The target is a bacterial hypoxanthine phosphoribosyltransferase.

Target sequence: MEQDMRMMIEEEEIKRRVKELGKTIGEFYSGKNPLVVGVLKGAFIFIADLIREMEIPCEVDFIDVKYYGGKEPGMKVRIERDIKYPVEGRNVLLVDTVLDTGETLSFLVDHFKKLGASSVEVCVLLKKRKERRKEIKPKWVGFEIPDVFVVGYGLDENESYRNARSIFQV

Starting minibinder: GSMETAQDIAERQLLAYLDGEYETIAEVFAAFDEEVGEQPDLDEDTVEYIKENAEALGEVLEAQ

The two are predicted to dock like this:
């Protein structure tokens, strides 16, 4: 009652787009056995759907980071759980559900490059239209959206739309 | 208790599998079911939805 939620992207549209992304990404990584790294929190449902649509051999792990926000780039991100798999020589695909400020993803791209990844690419389902201090250009973007708060599809820390298969703006 | 959502529980248990704390994905979902059962306030439809996604992901993890 205090918040009105408006459907932004319906379930069928998400499913169609994730299938397109999976096919394109799978073709790009065919024969490369990518290391697919989900960025916690919020990427759980997206990565589960995406990897099933890629239809190629890959290995999956997750990285848990904490972003404090701040004035200086990169200095405000801490890795709470790094991946267990060796990174050197791997083709790394970072998967996150929402690109907001880009501070976390920029830090992680640099992190995996410093660990010796042969390549690091980024896929996000949602990219907010906003100015960013950090230039980051995901190789794959599901949807470009307004700079608003969104919930659903794994993006809900409260009771409102935990099982929503659609994305809603708040 | 804990303010963990069903998704938080599933993520933590799948990470435990990746970290070598379980030998099989079946053990992960037994642990998930037990923890969810101890938290009666969790929405049953949400639990089922999260479990379906966790199972799909677990199948990929076990095959790798």
């Amino acid at each position: 009652m205090e918040q009105d939620m408006r459907m932004m992207i319906e379930e069928e549209e998400i499913k169609r787009r994730v299938k397109e992304l999976g096919k394109t990404i799978g073709e790009f990584y065919s024969g490369k056995n990518p290391l697919v790294v989900g960025v916690l929190k919020g990427a759980f449902i997206f990565i589960a759907d995406l990897i099933r649509e890629m239809e190629i051999p890959c290995e999956v792990d997750f990285i848990d980071v904490k972003y404090y926000g701040g004035k200086e780039p990169g200095m405000k991100v801490r890795i709470e759980r790094d991946i267990k798999y060796p990174v050197e020589g791997r083709n790394v695909l970072l998967v996150d559900t929402v690109l907001d400020t880009g501070e976390t993803l920029s830090f992680l791209v640099d992190h995996f490059k410093k660990l010796g990844a042969s390549s690091v690419e980024v896929c996000v389902l949602l990219k907010k239209r906003k100015e960013r201090r950090k230039e980051i250009k995901p190789k794959w973007v599901g949807f470009e959206i307004p700079d608003v708060f969104v919930v659903g599809y794994g993006l809900d820390e409260n009771e409102s739309y935990r099982n929503a298969r659609s994305i809603f703006q708040v | 208790g804990s303010m963990e959502t069903a998704q938080d529980i599933a993520e933590r248990q799948l990470l435990a599998y990746l970290d070598g704390e379980y030998e099989t994905i079946a053990e992960v979902f037994a642990a998930f079911d037990e923890e969810v059962g101890e938290q009666p306030d969790l929405d049953e439809d949400t639990v089922e939805y999260i479990k379906e996604n966790a199972e799909a992901l677990g199948e990929v993890l076990e095959a790798q």

All structures here are computed rather than measured, so every effect on binding is a prediction.

## Round 1

Were the binder to carry Leu57Tyr/Gln64Lys, how would it fare? Likely far worse. Binder Leu57 nestles against target Phe44, Ala48 and Phe62, while Gln64 hydrogen-bonds to the target's Tyr85 and Val60 backbone. The variant cannot be placed reliably; perhaps tyrosine crowds the patch, or lysine cannot replace the amide's bonds. The starting design remains the parent sequence, which changes only when a round improves on it.

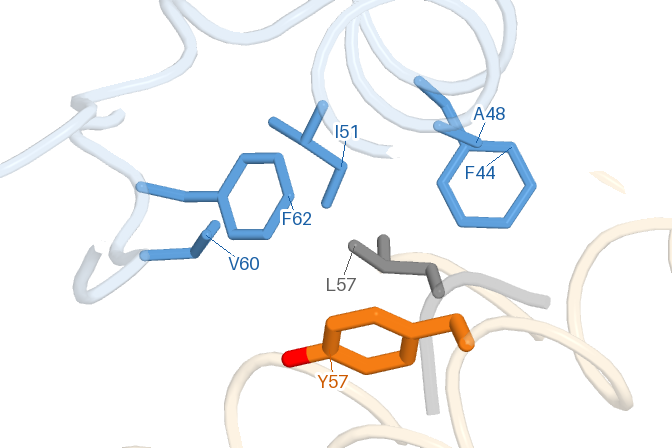
Leu57Tyr overlaid on the earlier pose, with the old side chain gray, the new one orange and target residues, including Phe44, Ala48 and Phe62, blue. Each close-up shows one of several predicted models, with close polar atoms joined by dashes; a bond that most other predictions lack is treated as absent in the text.

## Round 2

Does Thr5Ser/Asn53Lys strengthen binding? Yes, predicted binding is far stronger. Binder Lys53 keeps asparagine's contact with target Ile45 and adds Ala48 and a salt bridge to Asp49. Binder Ser5 only grazes the target, so lysine's long stem and charged tip are the likelier cause, though neither mutation is tested alone. Both enter the parent sequence.

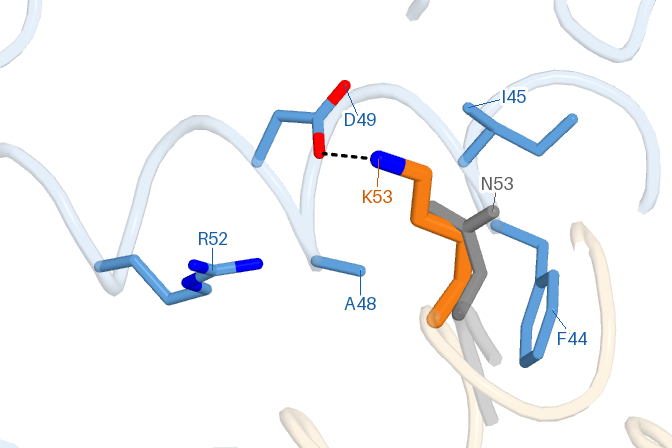
Asn53Lys beside target Ile45, Ala48 and Asp49.

## Round 3

Glu11Asp/Asp19Ser would impair recognition: true? True, and severely in the prediction. In the parent sequence, Glu11 lies against target Leu40 and Phe44 and pairs with Arg162, while Asp19 pairs with target Arg81. No dependable pose emerges, but shortening one acid and removing the other could cost both salt bridges.

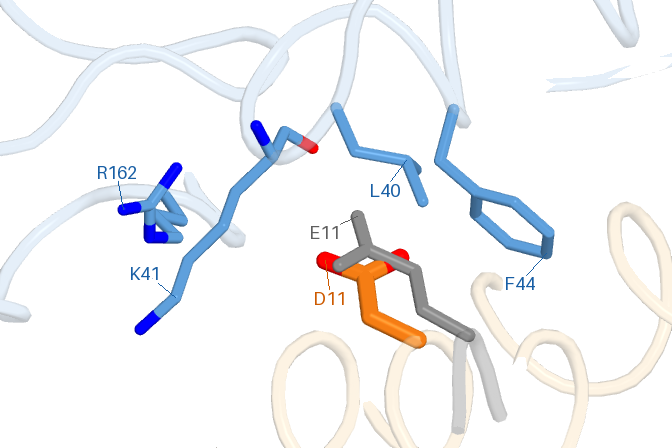
Glu11Asp near target Leu40, Phe44 and Arg162.

## Round 4

Is Leu15Ala/Lys53Leu likely to make the binder stickier? No, it is predicted to be far less sticky. Trimming binder Leu15 gives up target Leu40 and Phe62, leaving only Arg81. Binder Leu53 finds nonpolar partners but cannot form lysine's bridge to target Asp49. Either loss could matter.

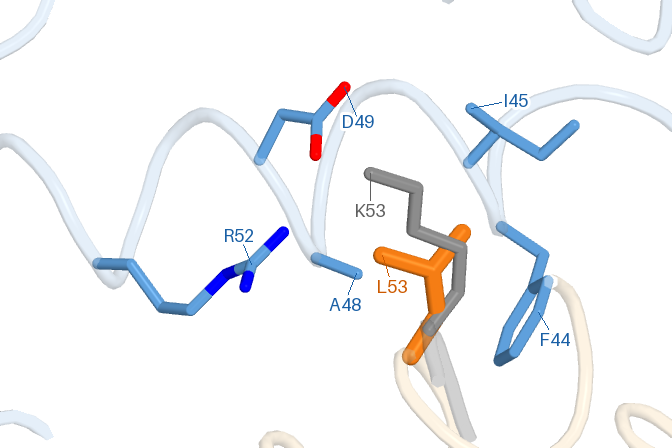
Lys53Leu with target Phe44, Ile45, Ala48 and Asp49.

## Round 5

Is binding lost with Gln7Asp/Glu11Tyr? No, predicted binding is preserved. The salt bridge to target Arg162 passes from binder Glu11 to Asp7, while Tyr11 rests against target Leu40 and Phe62. The changes may offset each other, and neither is kept.

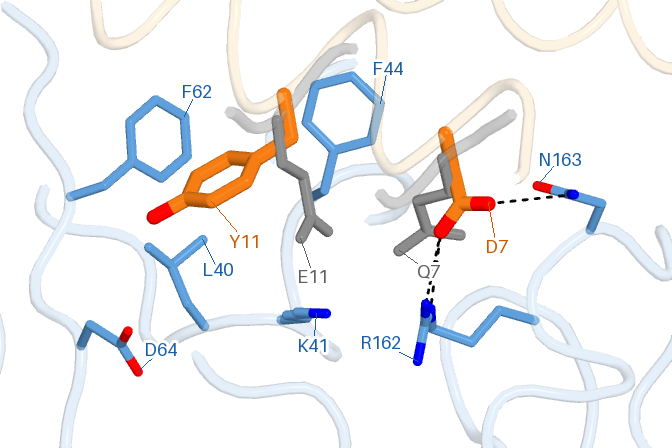
Gln7Asp/Glu11Tyr among target Leu40, Phe44, Phe62 and Arg162.

## Round 6

How would Thr46Asn/Ala56Val fare against the parent sequence? Likely better. Binder Ala56 reaches only target Arg52, whereas branched valine also meets Ala48 and Ile51. Binder Asn46 has less contact with target Asn163 than threonine does. Fuller packing might help, but the credit belongs to the pair, and both mutations carry forward.

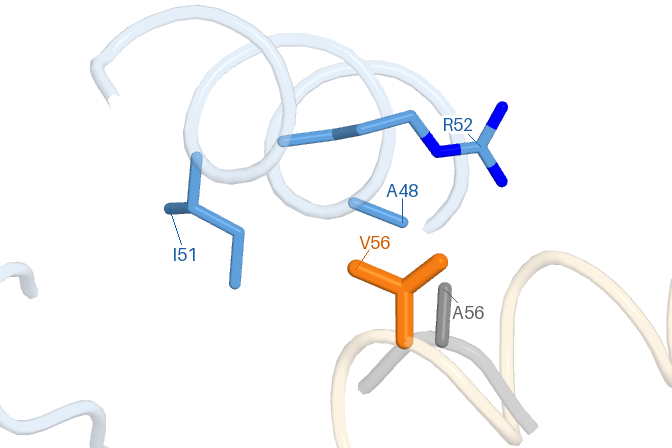
Ala56Val against target Ala48, Ile51 and Arg52.

## Round 7

Does Ala54Glu/Leu61Val strengthen binding? No, computed binding is far weaker. Binder Ala54 sits at the edge of target Phe44, and Leu61 leans on target Val60. The variant's placement is uncertain, so we can only suspect that charge is unwelcome beside the ring or that valine falls short.

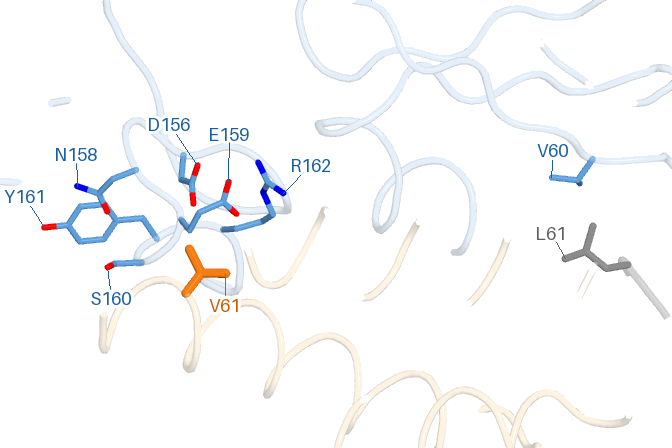
Leu61Val overlaid on the earlier pose, with target residues including Val60.

## Round 8

Is it true that Asn46Asp/Tyr49Trp would impair recognition? No, modelled recognition stays steady. Binder Asp46 gains a salt bridge to target Arg165. Binder Trp49 keeps tyrosine's contacts with target Ile45 and Arg165 and adds Tyr153 and Asn163. The richer contacts do not explain the tie, and the parent sequence stands.

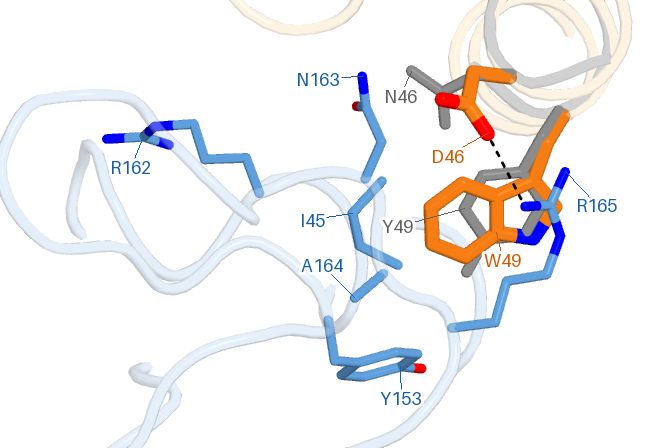
Asn46Asp/Tyr49Trp near target Ile45, Tyr153, Asn163 and Arg165.

## Round 9

Should Tyr49Gln/Ala54Trp make the binder stickier? No, we expect it to be less sticky. Without its ring, binder position 49 keeps target Arg165 but loses Ile45. Binder Trp54 reaches target Phe44, yet binder Leu15 and Leu61 lose target Phe62 and Val60, respectively. The added bulk may disturb how the helices sit.

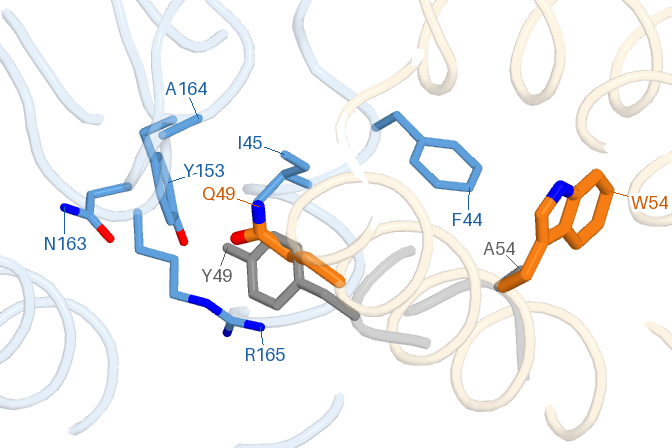
Tyr49Gln/Ala54Trp with target Phe44, Ile45 and Arg165.

## Round 10

Is binding lost with Asp19Tyr/Tyr49Asp? Yes, predicted binding declines sharply. Binder Tyr19 still touches target Arg81 but has no charge to pair with it, and binder Asp49 loses target Ile45. The swap seems to put a ring where charge is useful, and charge where a ring is useful.

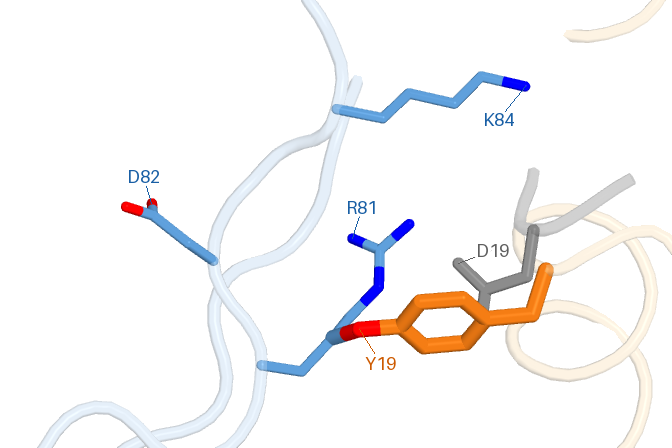
Asp19Tyr beside target Arg81, Asp82 and Lys84.

## Round 11

Were the binder to carry Gln7Lys/Tyr49His, how would it compare? Likely on par with the parent sequence. Binder Lys7 stays on target Phe44 and adds a hydrogen bond to the Lys41 backbone. Binder His49 trades target Ile45 for Tyr161 while keeping Arg165. Gains may balance losses, and neither mutation is retained.

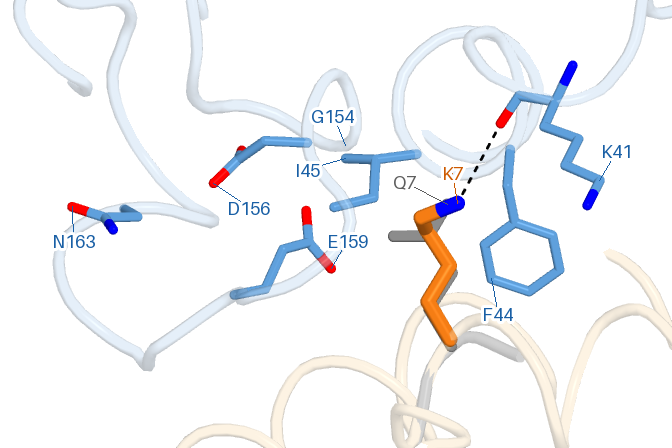
Gln7Lys near target Lys41, Phe44 and Gly154.

## Round 12

Does Tyr49Ile/Lys53Ile tighten binding? No, modelled binding gets weaker. Binder Ile49 leaves target Ile45 and Arg165 for Tyr161. Binder Ile53 touches target Phe44 and Ile45 but forfeits Ala48 and the Asp49 salt bridge. Hydrophobicity alone appears a poor substitute for reach and matched charge.

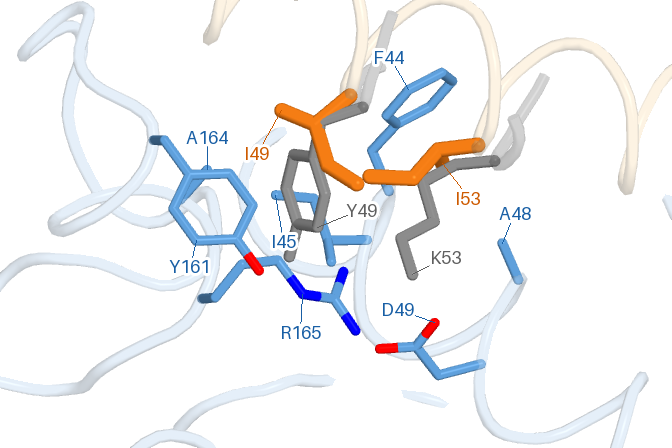
Tyr49Ile/Lys53Ile among target Ile45, Asp49, Tyr161 and Arg165.

## Round 13

Gln7Leu/Glu52Lys would impair recognition: true? True, the predicted damage is large. In the parent sequence, Gln7 rests on target Phe44 and Glu52 pairs with target Arg52. Lysine could turn that attraction into repulsion, but without a trustworthy pose we cannot divide the blame.

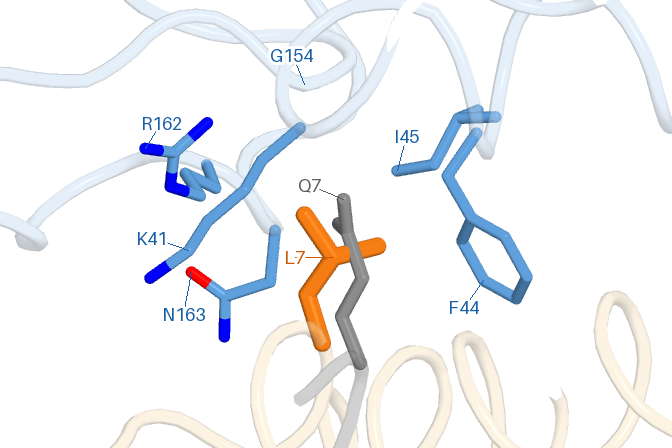
Gln7Leu with target Lys41, Phe44 and Gly154.

## Round 14

Is Met3Tyr/Val56Ala likely to make the binder stickier? No, predicted stickiness is about unchanged. Binder position 3 makes no lasting contact either way, and Ala56 gives up target Ala48 and Ile51. Binder Leu57 picks up that isoleucine, perhaps compensating. This cautions against crediting valine alone for round 6, though it stays in the parent sequence.

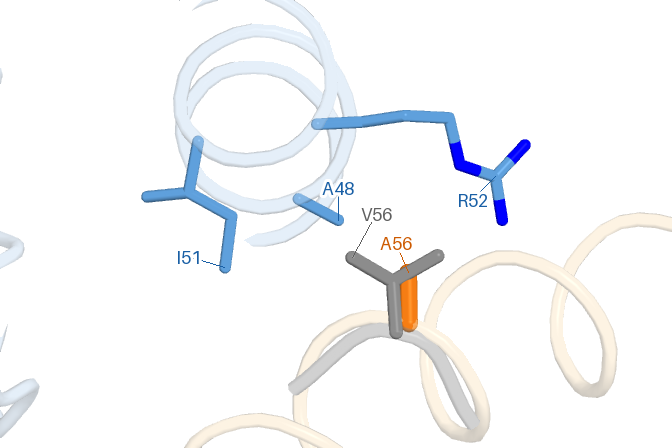
Val56Ala beside target Ala48, Ile51 and Arg52.

## Round 15

Is binding lost with Ser5Thr/Lys53Asn? Yes, computed binding falls steeply. Binder Asn53 loses target Ile45 and offers Asp49 a hydrogen bond instead of a salt bridge. Binder Thr5 gains contacts with target Glu157 and Glu159, without rescuing the design. This reversal of round 2 again points toward lysine, although the two positions still change together.

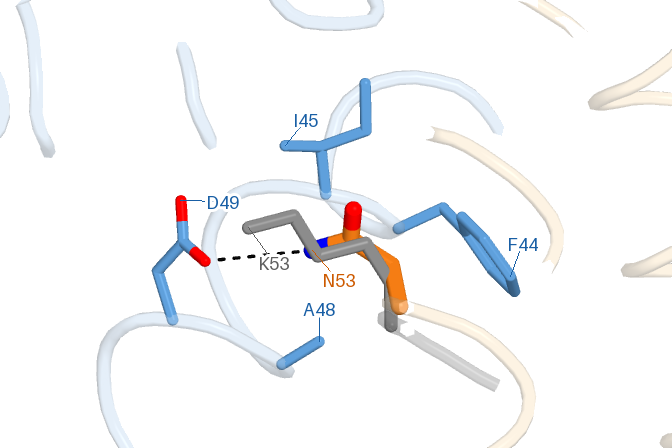
Lys53Asn near target Ile45, Ala48 and Asp49.

## Round 16

How would a binder with Ala10Glu/Leu14Val fare? Likely worse than the parent sequence. Both positions touch target Phe44 before and after, so their contacts do not explain the drop. Farther away, binder Leu61 loses target Val60, which may signal a shifted fit.

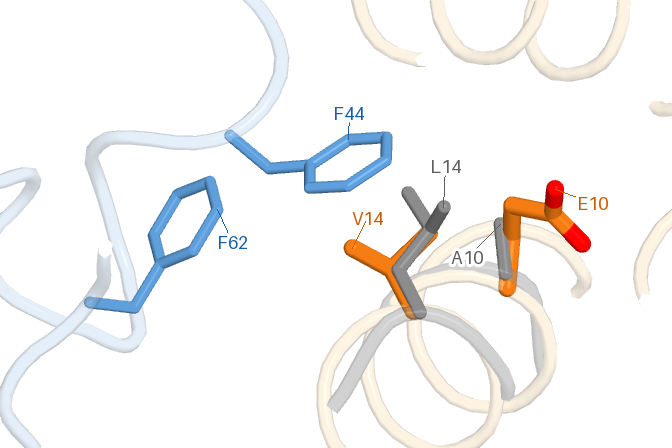
Ala10Glu/Leu14Val with target Phe44 and Phe62.

## Round 17

Does Gln7Ser/Asp8Glu strengthen binding? No, it is predicted to weaken it. Binder Gln7 lies against target Phe44, which the shorter serine merely brushes. Binder position 8 swaps a glancing contact with target Lys41 for one with Arg162. Reduced cover over the aromatic ring is a plausible cause.

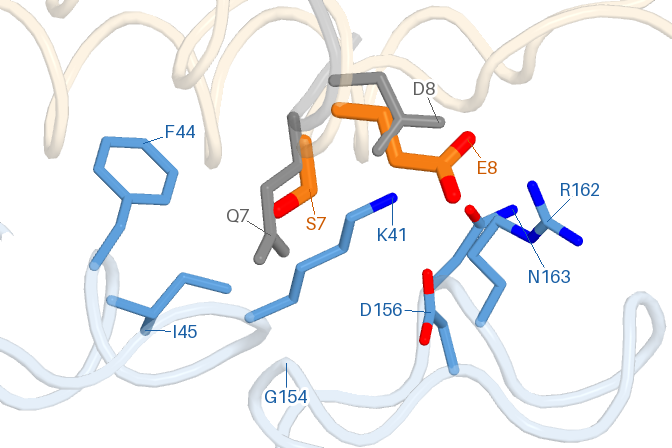
Gln7Ser/Asp8Glu near target Lys41, Phe44 and Arg162.

## Round 18

Is it true that Glu11Ile/Tyr49Trp would impair recognition? No, predicted recognition improves. Binder Ile11 keeps target Leu40 and Phe44, adds Lys41 and removes a charge from a largely nonpolar patch. Binder Trp49 extends beyond target Ile45 and Arg165 to Tyr153 and Ala164, and binder Asp8 gains a salt bridge to target Lys41. Tryptophan was part of a tie in round 8, so isoleucine or the combination may be responsible. Both mutations are kept.

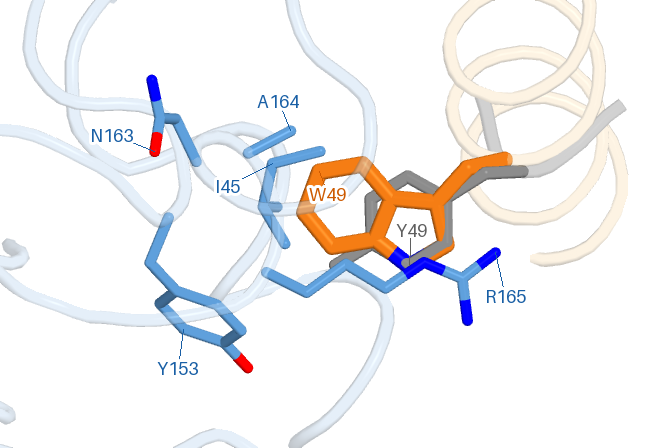
Tyr49Trp against target Ile45, Tyr153, Ala164 and Arg165.

## What does this target want?

The best design carries Thr5Ser/Glu11Ile/Thr46Asn/Tyr49Trp/Asn53Lys/Ala56Val and is predicted to bind far better than the start.

Final sequence: GSMESAQDIAIRQLLAYLDGEYETIAEVFAAFDEEVGEQPDLDEDNVEWIKEKAEVLGEVLEAQ

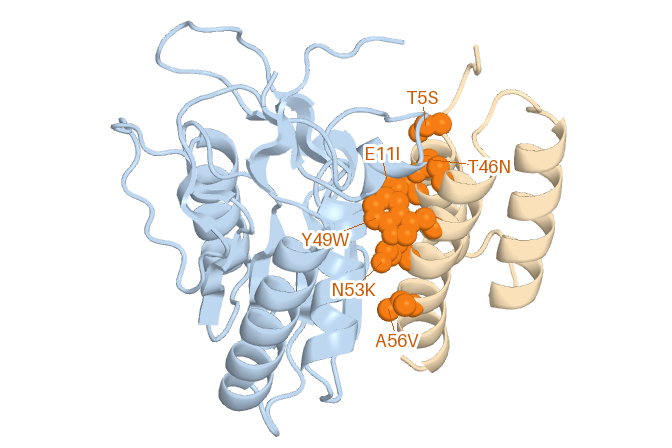
The final complex, with the target pale blue, the binder pale orange and side chains that differ from the start as orange spheres.

The predictions favor a nonpolar face formed by the binder's first and third helices. Binder Ile11, Leu14, Leu15, Leu18 and Leu57 cover the patch around target Leu40, Phe44 and Phe62, while binder Val56, Val60 and Leu61 extend it toward target Ile51 and Val60. A ring seems best at binder position 49, near target Ile45 and Arg165: designs with tyrosine, tryptophan or histidine there can hold their ground, whereas those with glutamine, aspartate or isoleucine fall back.

Around that face, the predictions favor matched polar partners: binder Lys53 for target Asp49, binder Asp19 for target Arg81, and binder Gln64 for the target's Tyr85 and Val60 backbone. They discourage removing those charges, reversing binder Glu52, shrinking the interface leucines, enlarging binder Leu57, or putting bulk or charge at binder Ala54. Because every round changes two residues, each single-position preference remains an inference.